# Editing a nanobody against a DUF739 family protein

The target is a DUF739 family protein from Limosilactobacillus.

Target sequence: MVYLIFNYDKLKDRMQQLRYNQVSLAKATNIERVTLNQKINNRIMFKQDEILSIANALDIGSDEIGVYFFTLVVKKR

Starting nanobody, numbered sequentially along its chain: QLQLVESGGGLVQAGGSMRLSCAASRNVIRDSMGWHRQAPGKQRELVAKIRDDIIIYADSVKGRFTISRDNTKNTVYLQMNSLKVEDTAVYYCAAYEPRLFREYWGQGTQVTVSS

Every structure and change in binding described here is a computed prediction, not a measurement.

## The CDR loops around target Asn56 and Asp59

Round 1. What happens when the nanobody takes Ser32Thr, Lys49His and Phe101Tyr? Ser32 hydrogen-bonds to target Asp59, while Lys49 forms a salt bridge with it and touches target Leu18. Phe101 rests against target Leu52, Ala55, Asn56 and Ser62, sharing a backbone hydrogen bond with the last.

Result: Predicted binding is far weaker, with no reliable placement on the target. Crowding or the loss of lysine's charge could contribute, but the edits cannot be separated. The starting design stays.

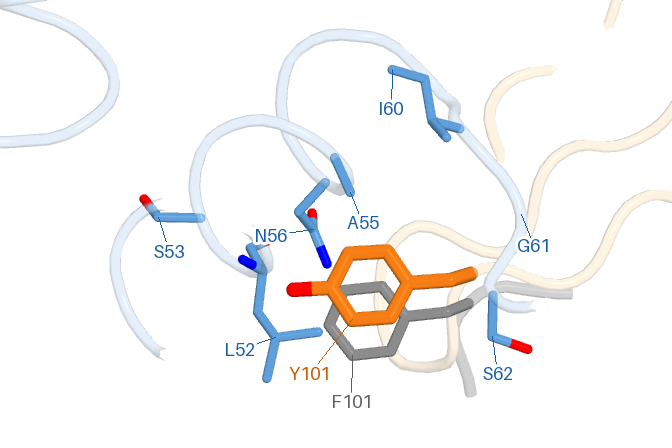
Phe101Tyr overlaid on the earlier pose near target Leu52, Ala55 and Ser62, with the old side chain gray, the new one orange and target residues blue. Only one of the repeated predictions is pictured each time, with dashes for its possible hydrogen bonds; the text goes by what most predictions agree on, which may be fewer bonds.

Round 2. How do Arg51Val, Tyr57Phe and Glu103Tyr fare? Arg51 hydrogen-bonds to target Asn56 and pairs with the charge of target Asp59. Tyr57 bonds through its backbone to target Arg19, and Glu103 touches target Gly61, near the target's acidic Asp63 and Glu64.

Result: The variant is predicted to bind far worse and is dropped. Its pose is uncertain, though valine's inability to make arginine's polar contacts is a plausible cause.

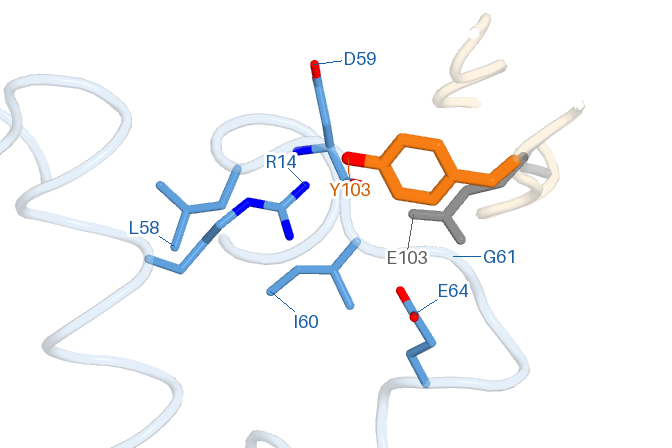
Glu103Tyr overlaid on the earlier pose, near target Arg14, Gly61 and Glu64.

Round 3. What about Ile56Tyr, Phe101Ser and Glu103Asn? Ile56 lies against target Leu18 and Arg19, Phe101 covers the patch around target Leu52, and Glu103 meets target Gly61.

Result: These edits are expected to hurt greatly and are not kept. No dependable interface emerges. Serine may leave the patch uncovered, or tyrosine may fit poorly where isoleucine sits.

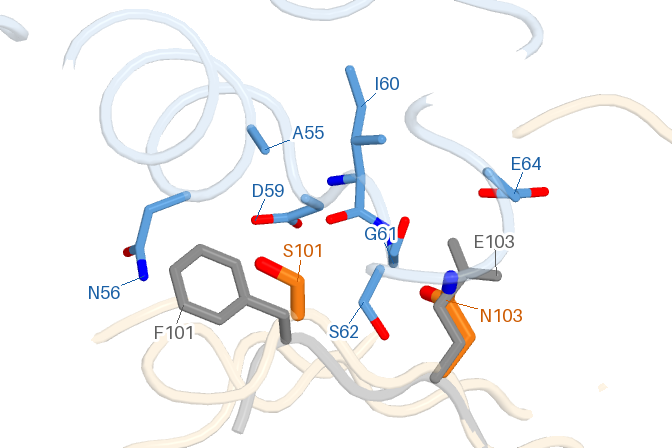
Phe101Ser and Glu103Asn on the earlier pose, with target Ala55, Ser62 and Glu64.

Round 4. What does Tyr96Phe do alone? In CDR3, Tyr96 lies against target Asn56, Asp59 and Ile60 and hydrogen-bonds to the backbone of target Ala55 and Ile60.

Result: Predicted binding is weaker, so tyrosine stays. The ring keeps its neighbours and binder Phe101 gains contact with target Gly61, but the hydrogen bonds disappear. The hydroxyl probably anchors the ring to the target's backbone.

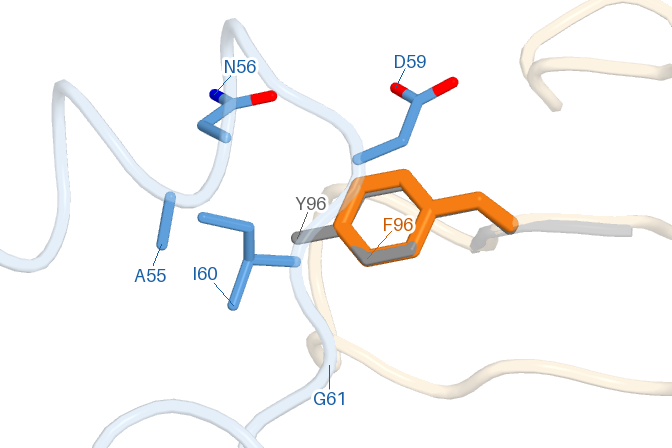
Tyr96Phe beside target Ala55, Asn56, Asp59 and Ile60.

Round 5. Where do Ile56Glu, Pro98Leu and Phe101Asn lead? Ile56 touches target Leu18 and Arg19, the backbone of Pro98 hydrogen-bonds to target Asn56, and Phe101 sits on the patch around target Leu52.

Result: The nanobody is predicted to bind far worse, without a trustworthy pose, and the edits are discarded. Making hydrophobic contact residues polar may be costly, and replacing proline could also reshape CDR3.

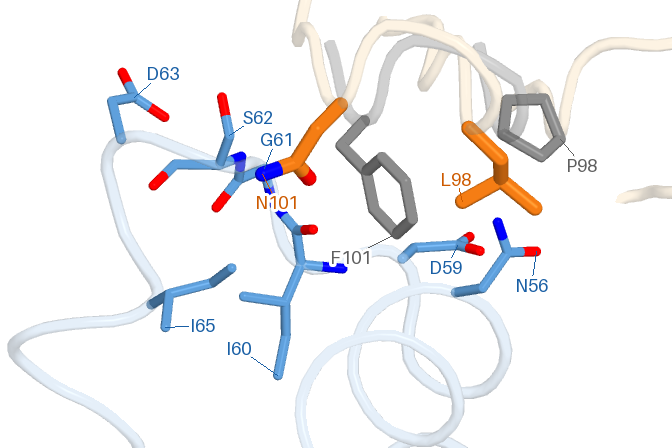
Phe101Asn and Pro98Leu on the earlier pose, near target Asn56, Ile60 and Ser62.

Round 6. What follows from Arg51Asp, Phe101His and Glu103Arg? Arg51 bonds to target Asn56 and Asp59, Phe101 touches target Leu52 and Ala55, and Glu103 lies near target Asp63 and Glu64.

Result: Far weaker binding is predicted, and the start remains the best design so far. The contacts cannot be read reliably. Aspartate at 51 might repel target Asp59, but this combination gives no verdict on any single edit.

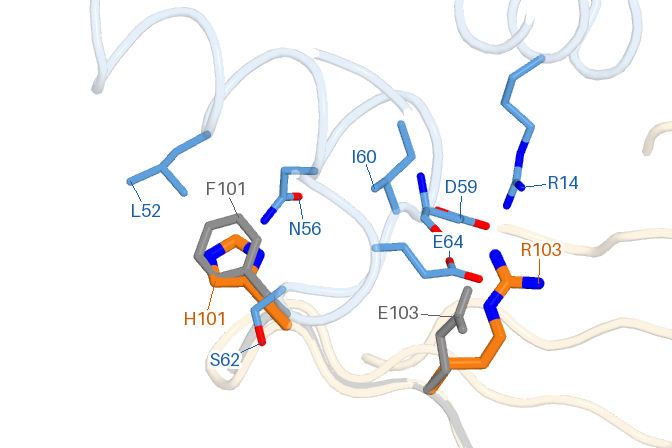
Phe101His and Glu103Arg on the earlier pose, with target Leu52, Asp59 and Glu64.

Round 7. How does the interface respond to Arg51Lys? In CDR2, Arg51 hydrogen-bonds to the backbone and side chain of target Asn56 and forms a salt bridge with target Asp59.

Result: This edit is expected to help and is carried forward. Lysine keeps the backbone bond and salt bridge but loses the bond to the asparagine side chain, while binder Lys49 now lies near the similarly charged target Arg14. These contacts do not explain the gain.

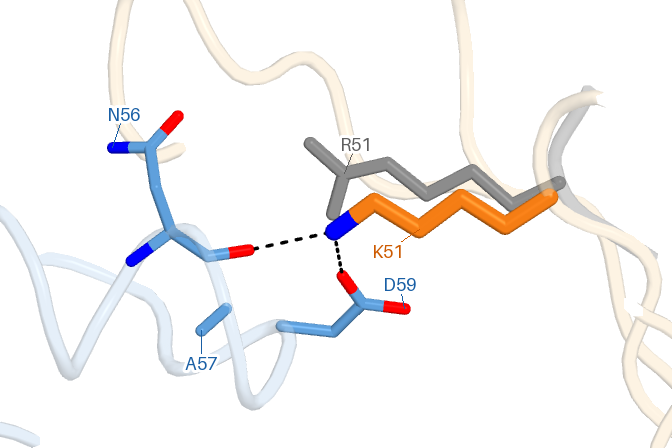
Arg51Lys beside target Asn56, Ala57 and Asp59.

Round 8. With Lys51 in place, what does Tyr96Phe do? Tyr96 still bonds to the backbone of target Ala55 and Ile60, with its ring against target Asn56, Asp59 and Ile60.

Result: Predicted binding is far weaker than for the best design so far, and tyrosine is retained. The variant has no convincing pose, which again suggests an anchoring role for the hydroxyl.

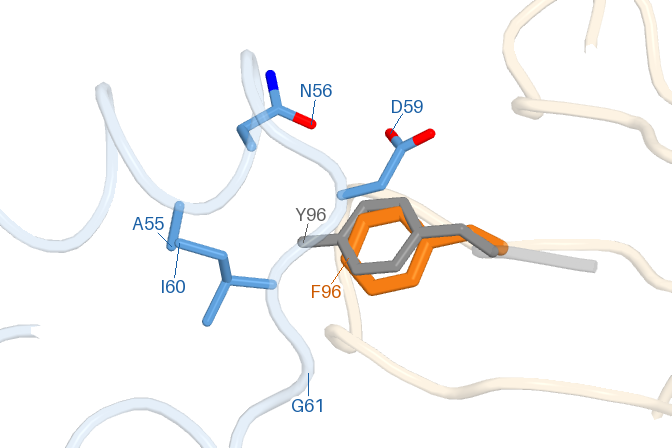
Tyr96Phe with target Ala55, Ile60 and Gly61.

Round 9. What comes of Tyr96Gln, Leu100Ile and Phe101Ser, all in CDR3? Tyr96 and Phe101 both engage target Ala55 and Asn56, whereas Leu100 makes no consistent contact.

Result: The set is expected to hurt badly and is left behind. The nanobody's placement becomes uncertain, perhaps because the loop loses the aromatic rings it lays on the target.

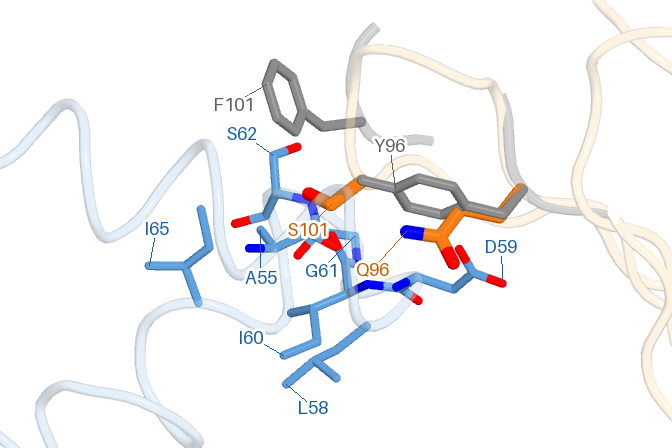
Tyr96Gln and Phe101Ser on the earlier pose, near target Ala55, Ile60 and Ser62.

## CDR2 beside target Leu18

Round 10. What is the effect of Lys49Tyr? Lys49 touches target Leu18 and forms a salt bridge with target Asp59, close to the positive target Arg14.

Result: The variant is predicted to bind far worse and is set aside. With no reliable pose the cause is unclear, but a broad, rigid ring may not fit a space occupied by a slender, flexible chain.

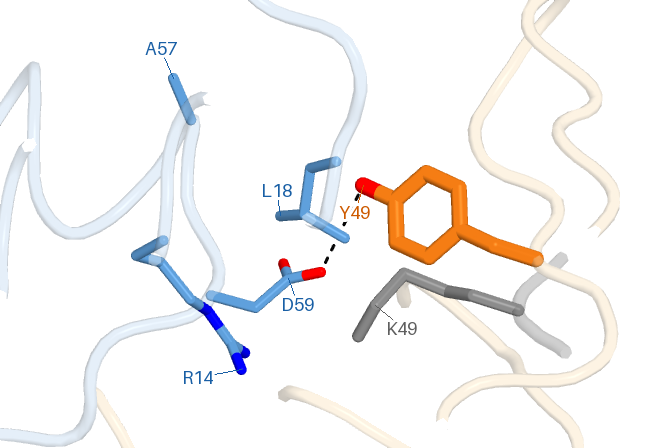
Lys49Tyr among target Arg14, Leu18, Ala57 and Asp59.

Round 11. And what of Lys49Met, Ile54Arg and Leu100Lys? Lys49 sits among target Arg14, Leu18 and Asp59, while neither Ile54 nor Leu100 touches the target consistently.

Result: Predicted binding is stronger, and all three edits join Lys51. Met49 keeps contact with target Leu18, shedding both the salt bridge and the like-charge pairing. Arg54 hydrogen-bonds to the backbone of target Leu18 and Arg19 and leans on target Tyr20. Lys100 makes no lasting contact, and Lys51 settles against target Ala57 and Asp59. Reduced repulsion and arginine's reach are both plausible reasons, but neither is isolated.

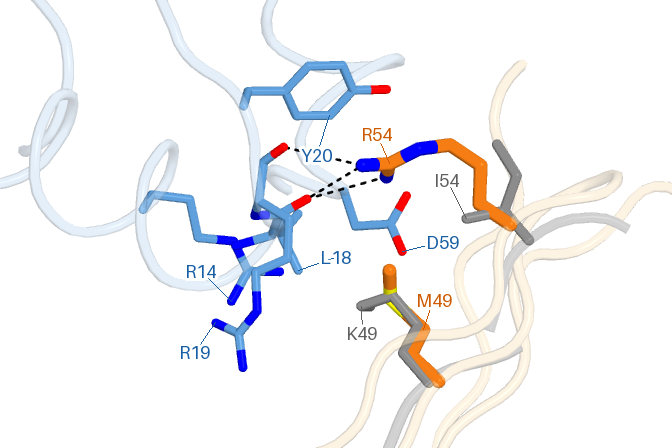
Lys49Met and Ile54Arg with target Arg14, Leu18, Arg19, Tyr20 and Asp59.

## CDR3 along target Ala55 to Glu64

Round 12. How does Tyr96Phe fare alongside the remodelled CDR2? Tyr96 retains its hydrogen bonds to the backbone of target Ala55 and Ile60 and its contacts with target Asn56 and Asp59.

Result: The edit is expected to hurt and is not adopted. Phe96 touches only target Asp59 and Ile60. Binder Phe101 picks up target Gly61, apparently too little to make up for the missing hydroxyl.

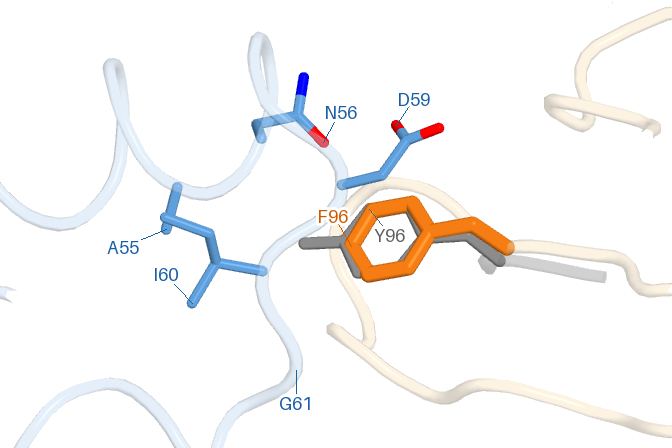
Tyr96Phe near target Ala55, Asn56, Asp59 and Ile60.

Round 13. What happens with Glu103Arg alone? Glu103 holds a negative charge near the target's negative Asp63 and Glu64.

Result: This variant is predicted to bind better and becomes the best design so far. Arg103 forms a salt bridge with target Glu64 and a hydrogen bond to the backbone of target Asp59. Elsewhere, Met49 reaches target Asp59 and Arg54 hydrogen-bonds to target Tyr20. Turning repulsion into attraction probably outweighs the new closeness to target Arg14. The same edit appears in round 6, where its companions likely mask its value.

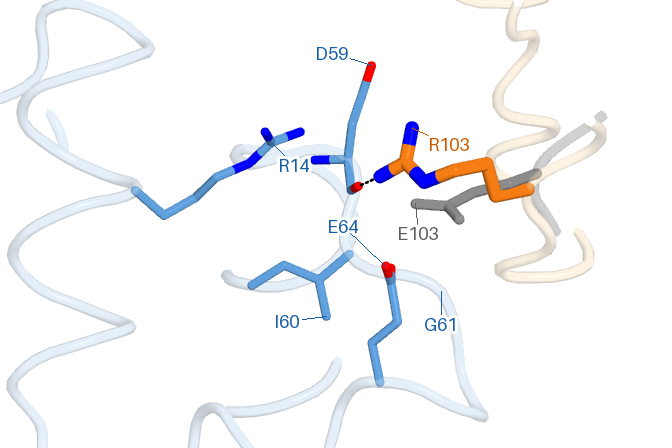
Glu103Arg beside target Arg14, Asp59 and Glu64.

Round 14. What does Tyr96Asn bring? Tyr96 now hydrogen-bonds to target Asn56 as well as the backbone of target Ala55 and Ile60, and keeps its ring contacts.

Result: Predicted binding is far weaker, no credible pose emerges, and tyrosine stays. Asparagine can form hydrogen bonds, but is probably too short to reach the same partners or cover the same surface.

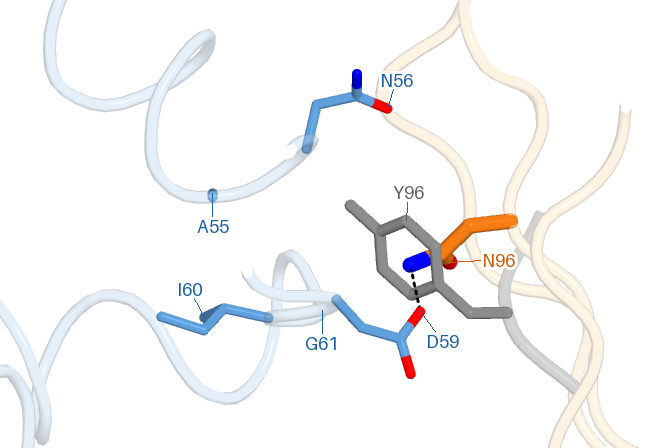
Tyr96Asn with target Ala55, Asn56 and Ile60.

## The surfaces around target Tyr20, Leu52 and Asp59

Round 15. How does Arg54Tyr compare? Arg54 hydrogen-bonds to the backbone of target Leu18, and both lies against and bonds to target Tyr20.

Result: The nanobody is predicted to bind worse, so arginine remains. Tyr54 keeps the backbone bond but loses target Tyr20. Met49 also parts from target Asp59, and Lys51 from target Ala57. Arginine's long, flexible chain seems better able to engage the backbone and the ring together.

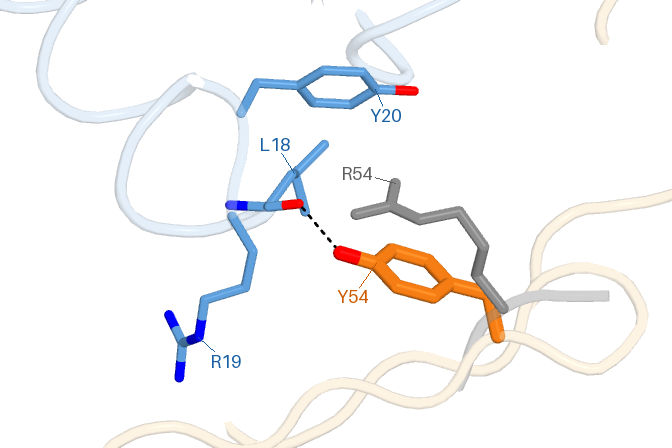
Arg54Tyr beside target Leu18, Arg19 and Tyr20.

Round 16. What does Phe101Asn do by itself? Phe101 contacts target Leu52, Ala55, Asn56 and Ser62, and its backbone bonds to that of Ser62.

Result: This edit is expected to hurt greatly and is dropped. The backbone bond survives, but the side-chain packing vanishes, and binder Tyr96 loses its hydrogen bond to target Asn56. Covering this partly hydrophobic patch appears to be phenylalanine's main contribution.

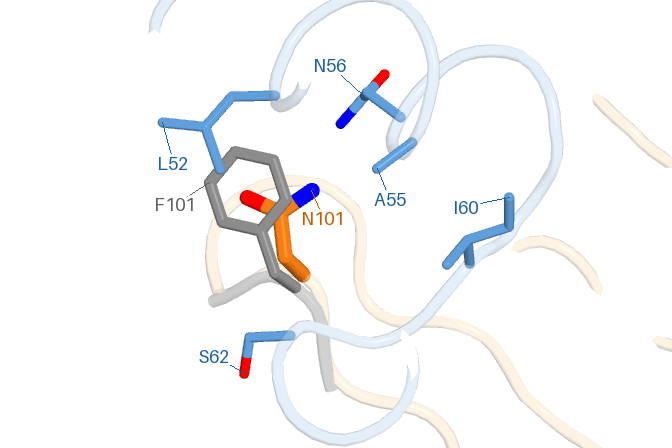
Phe101Asn near target Leu52, Ala55, Asn56 and Ser62.

Round 17. What do Ser32Phe, Tyr96Leu and Pro98Ala do together? Ser32 hydrogen-bonds to target Asp59, Tyr96 bonds to target Ala55, Asn56 and Ile60, and Pro98 now only grazes target Asn56.

Result: Far weaker binding is predicted, and none is kept. Phe32 touches target Asp59 and Leu96 touches target Asp59 and Ile60, without hydrogen bonds, while Ala98 has no stable contact. Arg103 gains a salt bridge to target Asp59, but Lys51 loses its bond to target Asn56 and its packing against target Ala57 and Asp59. The lost hydrogen bonds probably matter, though no single edit can be blamed.

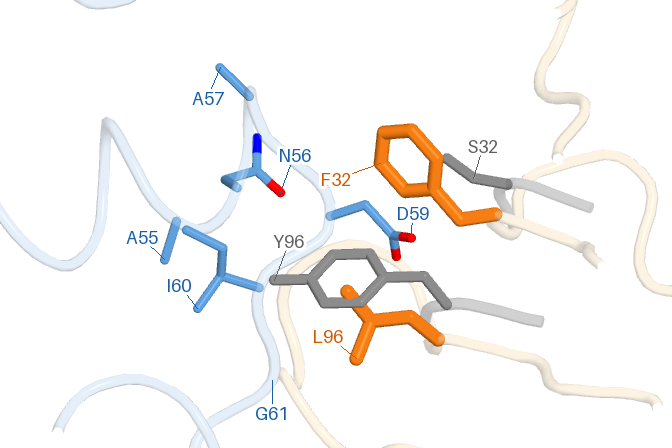
Tyr96Leu and Ser32Phe with target Ala55, Asn56, Asp59 and Ile60.

## The whole interface

The best design overall comes from round 13. It carries Lys49Met, Arg51Lys, Ile54Arg, Leu100Lys and Glu103Arg, has a confidently modelled interface, and is predicted to bind far better than the start.

Final sequence: QLQLVESGGGLVQAGGSMRLSCAASRNVIRDSMGWHRQAPGKQRELVAMIKDDRIIYADSVKGRFTISRDNTKNTVYLQMNSLKVEDTAVYYCAAYEPRKFRRYWGQGTQVTVSS

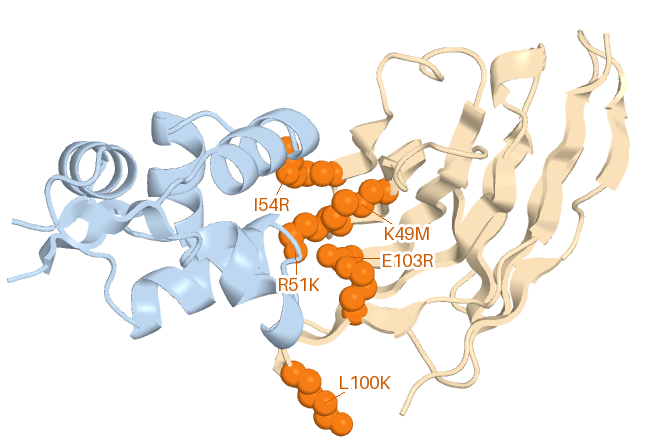
The final complex, with the target pale blue, the binder pale orange and side chains that differ from the start as orange spheres.

What does this target want from a binder? In CDR3, the predictions favor tyrosine at 96, with both its ring and its hydroxyl, and phenylalanine at 101 over target Leu52 and Ala55. They also favor long, positive side chains around these rings: lysine at 51 facing target Asp59, arginine at 103 facing target Glu64 and, farther off, arginine at 54 reaching target Leu18 and Tyr20.

Flexible methionine suits position 49, although neither it nor Lys100 is tested alone. Other modelled contacts persist without individual tests: Ser32 with target Asp59, Leu46 with target Gln17, and Ile56, Tyr57 and the nanobody's own Asp59 with target Arg19.

The predictions disfavor tyrosine at 49 or 54, glutamate at 103, a small polar residue at 101, and every replacement tried for Tyr96.